User: The target is the Obg domain of human mitochondrial ribosome-associated GTPase 2: RYFVDYRRVLVCGGNGGAGASCFHSEPRKEFGGPDGGDGGNGGHVILRVDQQVKSLSSVLSRYQGFSGEDGGSKNCFGRSGAVLYIRVPVGTLVKEGGRVVADLSCVGDEYIAALGGAGGKGNRFFLANNNRAPVTCTPGQPGQQRVLHLELKTV

The starting design is a 63-residue minibinder: QRKFKYMSDEELRRHARKEARNHAKEYERQKKKDGVKGKRLRAMVQRYYDHMVELIFQDYREQ

Structure prediction before any mutation:
């Protein structure tokens, strides 16, 4: 096991799931009512200080957050992605573009390294009195992508 | 010193699974503190573990 006091990490939040465009099956109708559900949000990637972690040796060079699930028919909403935790030692500085963006100096401190993307809207969301059969749904948004430099303060 | 570049993908995945168990145990501990239990907890932990195996495997493979 090595002691590592510096790490460059690419962090990507999870992508949001797409909304669905679906309709009820109804006899003698070209379109039933819209029943597409929303996609779930992507999961965040979060740095968390853990007293048991002594160096940056266990930190990977790349992290991809959990995607949100797509929406489904029958108003089924997609499940949001879980948070992905990166455990770091007490005294970890987080830098981006040469600037300190976080100083993780206490056990249990957290920093959101990358936000997950918002889920898309299903076609049911667009139902209106002047649009009884909306076909529109929206895609999920991509998660935030960042390059972070993690650095242990001395000792 | 690790010499991952000489290992097969299956050997690398074996190492990744071993390491991913540690991440999953910590995730499980945290979710239990949040009050999650039963089948829901087991499902969440399994998805987290599977995701971590893939992340770690790719990291090892790129070394």
């Amino acid at each position: 096991r090595y002691f590592v006091d510096y790490r460059r990490v690419l962090v990507c939040g999870g992508n949001g799931g797409a909304g669905a465009s679906c309709f009820h099956s109804e006899p003698r109708k070209e379109f039933g009512g819209p029943d597409g559900g929303d996609g779930g949000n992507g999961g965040h990637v979060i740095l968390r200080v853990d007293q048991q972690v002594k160096s940056l040796s266990s930190v990977l060079s790349r992290y991809q957050g959990f995607s949100g699930e797509d929406g489904g028919s029958k108003n089924c909403f997609g499940r949001s992605g879980a948070v992905l935790y990166i455990r770091v030692p007490v005294g970890t500085l987080v830098k981006e573009g040469g600037r300190v963006v976080a100083d993780l100096s206490c056990v249990g401190d957290e920093y959101i390294a990358a936000l997950g993307g918002a889920g898309g809207k299903g076609n049911r969301f667009f139902l209106a009195n002047n649009n009884r059969a909306p076909v529109t749904c929206t895609p999920g948004q991509p998660g935030q992508q960042r390059v972070l430099h993690l650095e242990l303060k001395t000792v | 010193q690790r010499k991952f570049k000489y290992m097969s993908d299956e050997e690398l995945r074996r190492h990744a699974r071993k390491e991913a168990r540690n991440h999953a145990k910590e995730y499980e501990r945290q979710k239990k503190k949040d009050g999650v239990k039963g089948k829901r907890l087991r499902a969440m932990v399994q998805r987290y573990y599977d995701h971590m195996v893939e992340l770690i495997f790719q990291d090892y493979r790129e070394q």

Where does it sit?

Advisor: Its third helix lies against target strands and loops carrying L60, S61, Y63, Q64, F66, L84 and Y85, a mix of nonpolar side chains and hydrogen-bonding groups. All structures and binding changes here are computed predictions, not measurements.

User: In helix 3, Y48 touches target F66, L84 and Y85, H51 touches target Q64 and F66, and L55 touches target Y63, Q64 and L84. Is complex formation favoured or disfavoured by Y48L/H51S/L55Y?

Advisor: Neither; predicted formation is about the same, so the start remains the running best. The binder moves, however: L48 meets target H44 and I112, S51 meets target L115, and Y55 hydrogen-bonds along target Q141 to Q144. This says little about what the original site tolerates.

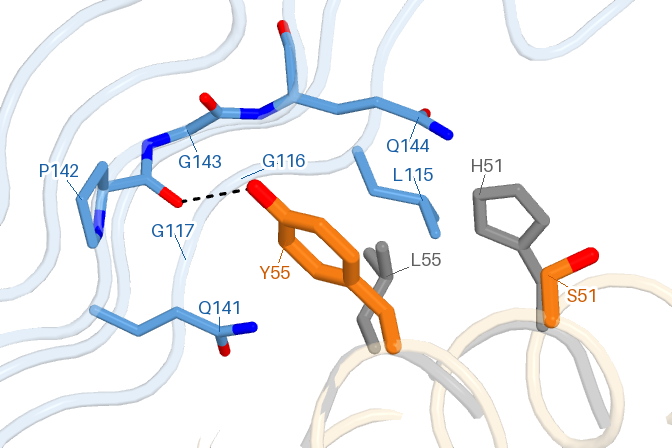
L55Y and H51S near target L115 and Q141 to Q144, with the earlier binder overlaid, old side chains gray, new ones orange and target residues blue. These views use one predicted model apiece and draw its polar contacts as dashes; only those that persist from model to model count as bonds in the text.

User: D59 in helix 3 touches target L60 and hydrogen-bonds to target S61. Does the D59M mutant bind more tightly than the running best?

Advisor: No, far less tightly in the prediction, so D59 stays. The mutant has no reliable placement, probably because methionine cannot replace the carboxylate's bonds to the serine's side chain and backbone.

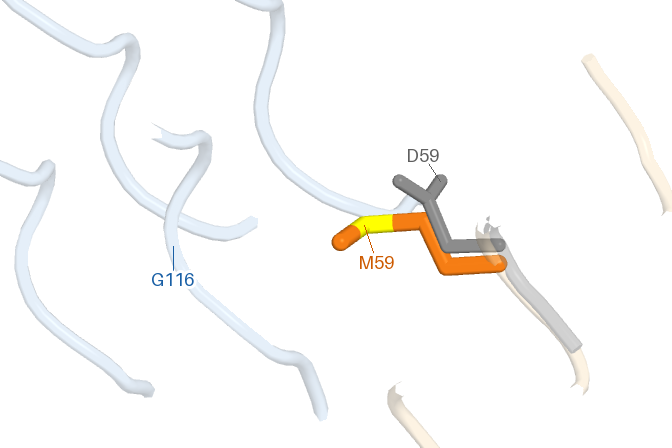
D59M near target G116, with the earlier binder overlaid.

User: L55 rests against target Y63, Q64 and L84. Could L55M give a tighter hold?

Advisor: No, the predicted hold stays similar, and L55 is kept. Methionine reaches the same three residues while other contacts shift, suggesting that either nonpolar side chain fits.

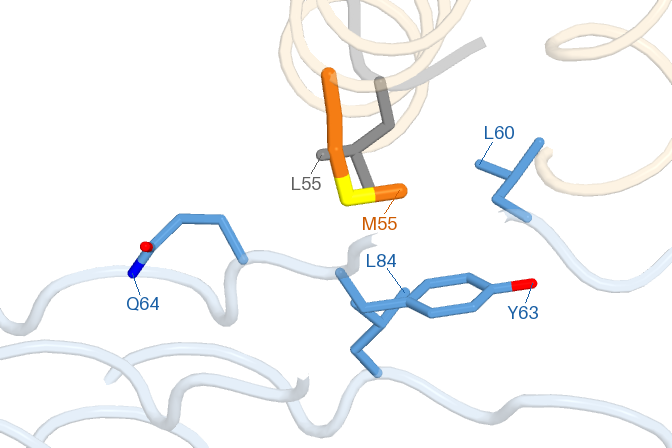
L55M among target L60, Y63, Q64 and L84.

User: In helix 2, E26 lies near target D50 and Q30 grazes target R48. H51 bonds to the backbone of target Q64. Would E26A/Q30L/H51Q bind better or worse?

Advisor: Far worse, as modelled, and the running best stands. No dependable pose emerges. Losing the histidine's contacts is a plausible cause, but this mutant cannot separate the three edits.

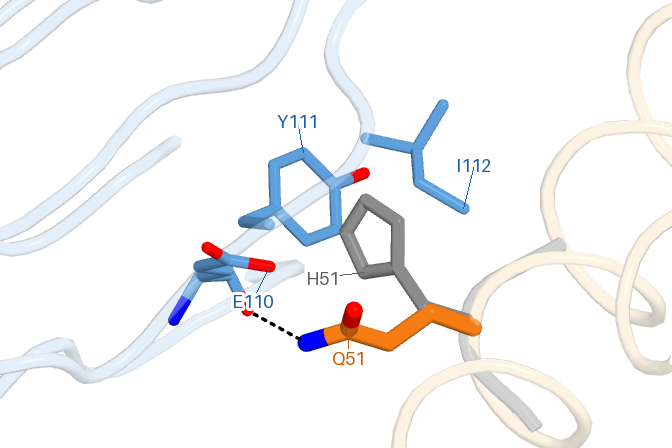
H51Q near target E110, Y111 and I112, with the earlier binder overlaid.

User: E19, N22 and H23 in helix 2 make no steady target contact. Would E19L/N22E/H23E hurt how the binder sticks?

Advisor: No, it is predicted to help greatly, and this becomes the running best. E23 forms a salt bridge with target R87, while L19 and E22 find no lasting partner. The charge pair is the likeliest contributor, though the edits come together.

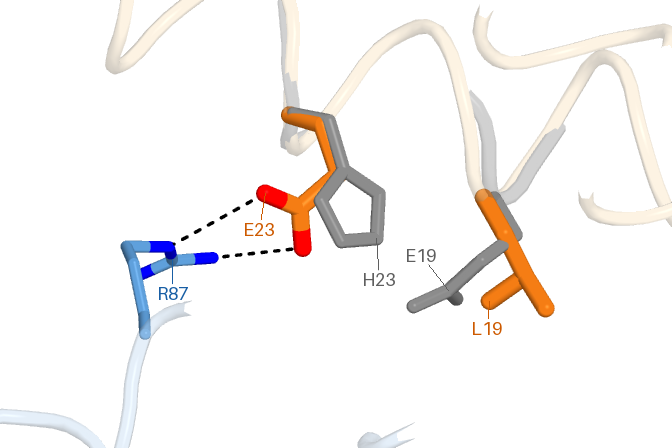
H23E and E19L with target R87.

User: H51 lies against target F66 while bonding to target Q64. Is complex formation favoured or disfavoured by H51Q alone?

Advisor: Strongly disfavoured in the prediction, so H51 stays. The binder's placement becomes uncertain. Glutamine can hydrogen-bond, but it probably lacks the ring shape needed to make that bond while covering the phenylalanine. This edit could also account for the E26A/Q30L/H51Q result.

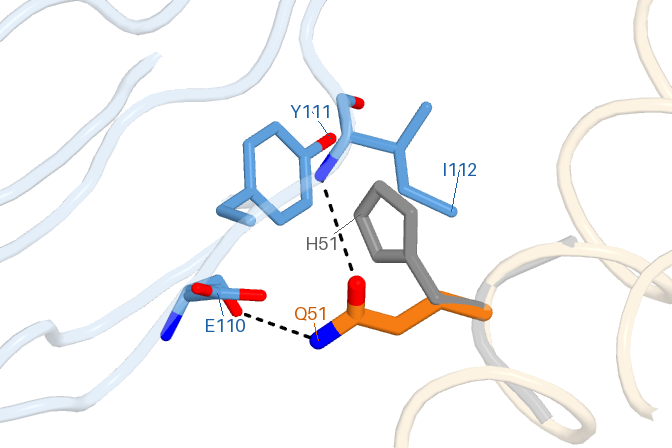
H51Q beside target E110, Y111 and I112, with the earlier binder overlaid.

User: E26 now touches target R87 and remains near target D50. Does the E26A mutant bind more tightly?

Advisor: Yes, it is predicted to, and E26A is carried forward. Alanine still touches target R87, while binder Y27 gains contact with target Y85 and binder Q30 bonds to target R48. Removing repulsion between two acids may let helix 2 settle.

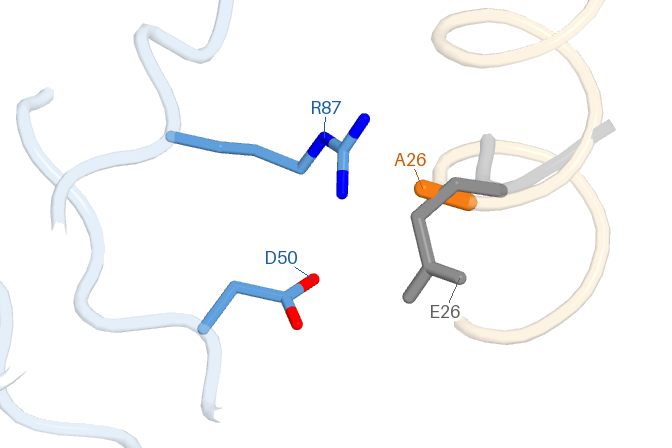
E26A with target D50 and R87.

User: R29 in helix 2 hydrogen-bonds to target Q52 but sits near positively charged target R87. Could R29S tighten the hold?

Advisor: No, the modelled hold is similar, so R29 remains. Serine makes no steady contact, and binder Q30 loses its bond to target R48. Lost bonds and relieved repulsion may roughly cancel.

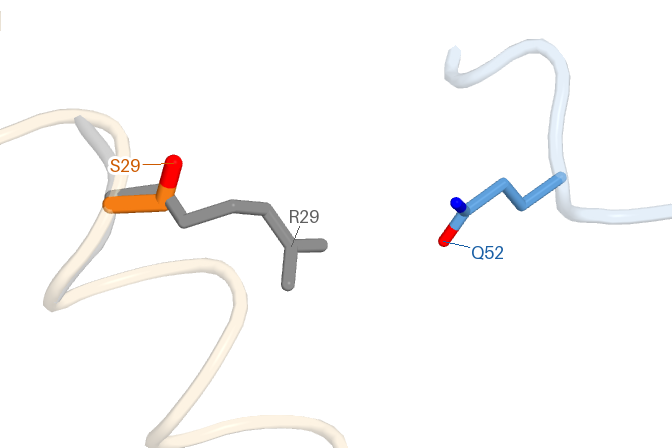
R29S with target Q52.

User: Y27 touches target Y85, Y48 covers target F66 and L84, and D59 bonds to target S61. Would Y27W/Y48K/D59T bind better or worse?

Advisor: Far worse, by prediction, and none is kept. No convincing pose appears. Lysine would put charge on a nonpolar patch and threonine removes the carboxylate, but the blame cannot be assigned to one edit.

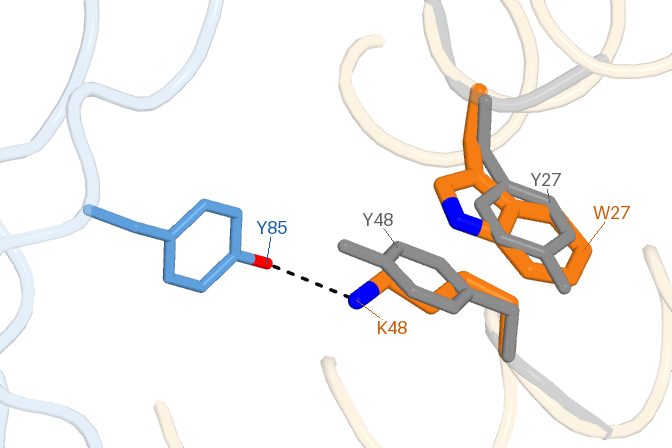
Y48K and Y27W near target Y85, with the earlier binder overlaid.

User: E23 pairs with target R87. Would E23Q hurt binding?

Advisor: Yes, it is predicted to hurt badly, so E23 stays. Glutamine only brushes target Y85 and R87, and binder L55 loses contact with target L84. Since glutamine is similar in size but neutral, the negative charge appears to be what matters.

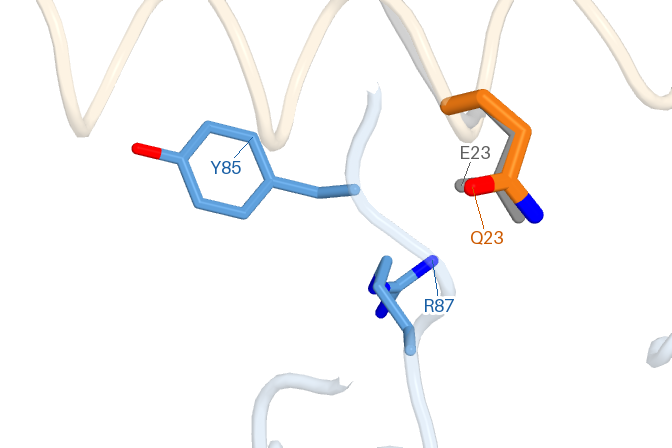
E23Q with target Y85 and R87.

User: E10 in helix 2 has no steady partner, Q30 bonds to target R48, and M52 in helix 3 grazes target L84. Is complex formation favoured or disfavoured by E10K/Q30L/M52F?

Advisor: Slightly favoured, as computed, making this the running best. L30 lies against target R48 and Y85, F52 against target Y63 and L84, and K10 stays free. Added nonpolar packing may explain the gain, though no edit is isolated.

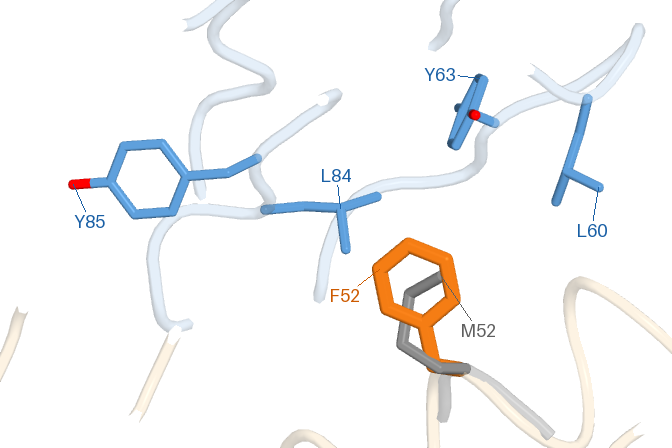
M52F among target L60, Y63, L84 and Y85.

User: K3 in helix 1 and L19 lack steady contacts, while I56 in helix 3 touches target L60. Does K3S/L19E/I56A bind more tightly?

Advisor: No, predicted binding is far weaker, and the running best stands. Without a reliable pose, contacts cannot explain it. One possibility is that an acid at binder position 19 is unwelcome so close to E22 and E23 on the same helix.

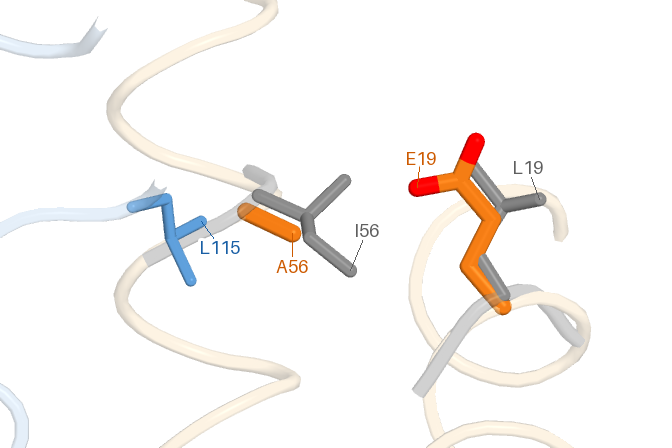
I56A and L19E with target L115 and the earlier binder overlaid.

User: Y27 in helix 2 leans on target Y85. Could Y27S give a tighter hold?

Advisor: No, a looser hold is predicted, so Y27 stays. Serine makes no lasting contact, suggesting that the aromatic ring supplies useful packing. A new salt bridge from binder R29 to target D50 apparently does not compensate.

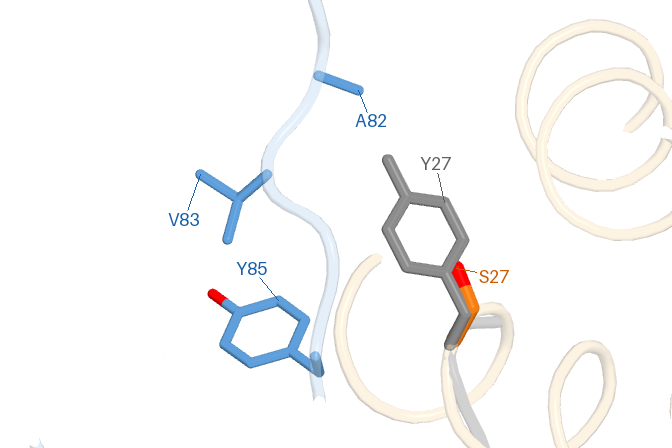
Y27S with target A82, V83 and Y85.

User: K3 has no regular partner on the target. Would K3D bind better or worse?

Advisor: Neither; it is predicted to be about the same, and K3 is kept. Aspartate also finds no partner. Although binder R47 gains a salt bridge with target E69, charge at position 3 seems unimportant.

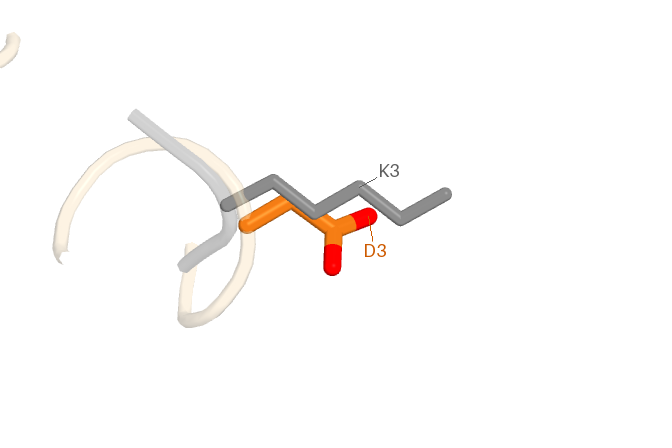
K3D, with no target residue close enough to draw.

User: E23 pairs with target R87, H51 meets target Q64 and F66, and I56 touches target L60. Would E23Y/H51S/I56M hurt how the binder sticks?

Advisor: Yes, it is predicted to hurt severely, and none is kept. The binder relocates, with Y23 at target N41 and H44, and S51 and M56 only skimming the surface. Losing both the salt bridge and the histidine probably undermines the original pose.

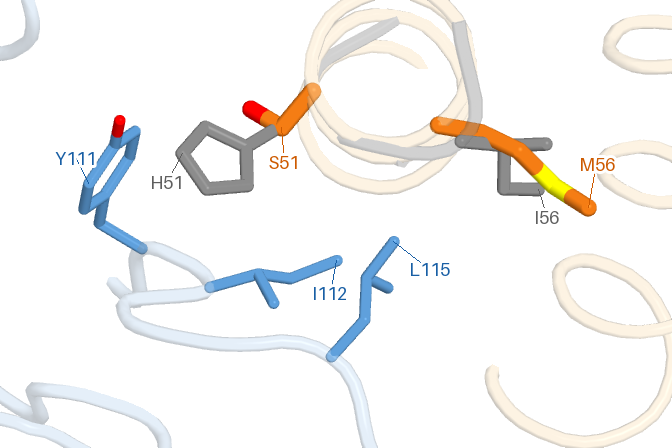
H51S and I56M near target Y111, I112 and L115, with the earlier binder overlaid.

User: I56 rests on target L60. Is complex formation favoured or disfavoured by I56A alone?

Advisor: Slightly favoured in the prediction, so it joins the running best. Alanine still touches target L60, and binder L19 now reaches that leucine too, perhaps because there is more room. With K3D tolerated, this points to L19E as the likely problem in K3S/L19E/I56A.

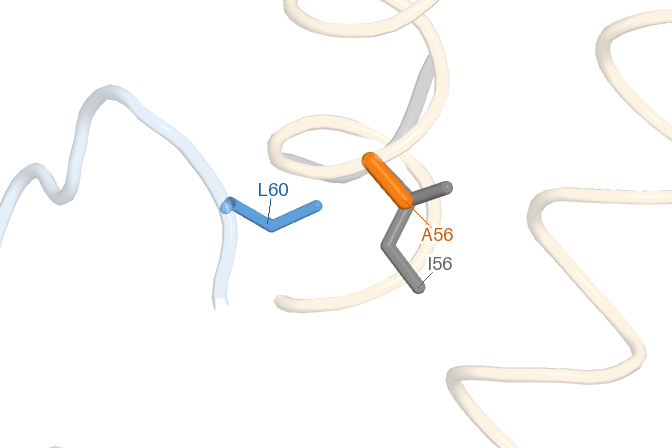
I56A with target L60.

User: Y27 touches target Y85, R29 bonds to target Q52, and H51 meets target Q64 and F66. Does Y27I/R29D/H51V bind more tightly?

Advisor: No, far less tightly as modelled, so the running best stands. I27 still touches target Y85 and V51 target F66, but the bonds to target Q52 and Q64 disappear, as do contacts with target R62. Valine's inability to replace the histidine's hydrogen bond may contribute, though the edits are not separated.

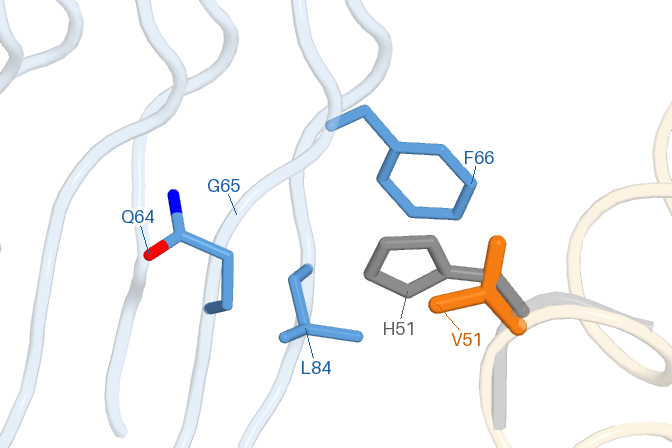
H51V with target Q64, G65, F66 and L84.

User: Which design ranks highest overall?

Advisor: The one carrying E10K/E19L/N22E/H23E/E26A/Q30L/M52F/I56A, predicted to bind far better than the start: QRKFKYMSDKELRRHARKLAREEAKAYERLKKKDGVKGKRLRAMVQRYYDHFVELAFQDYREQ

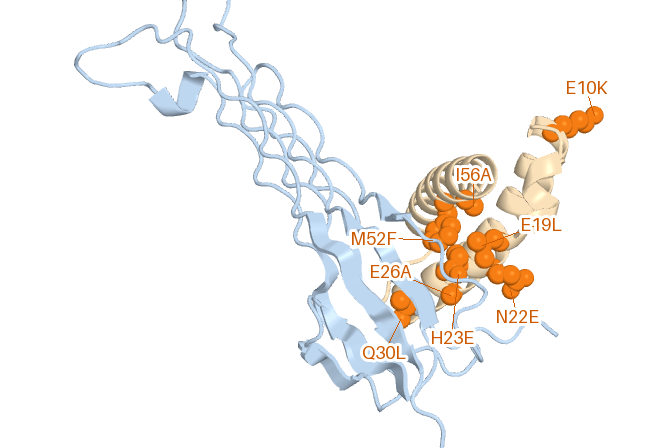
The whole final complex, target pale blue and binder pale orange, with side chains that differ from the start as orange spheres.

User: What does this target want from a binder?

Advisor: The predictions favour three polar anchors: glutamate at binder position 23 for target R87, histidine at 51 for target Q64 and F66, and aspartate at 59 for target S61. A single replacement at each sharply weakens predicted binding.

Around them, they favour nonpolar packing: an aromatic ring at 27 against target Y85, and leucine or methionine at 55 against target Y63 and L84. Binder L19, L30, Y48 and F52 fit this pattern, though their evidence comes from combined edits. Alanine suits position 26 and, by a slight margin, 56.

They argue against an acid at 26 beside target D50, a small polar residue at 27 and, less certainly, an acid at 19. Above all, they disfavour replacing the anchors, even when the edit looks as mild as E23Q or H51Q.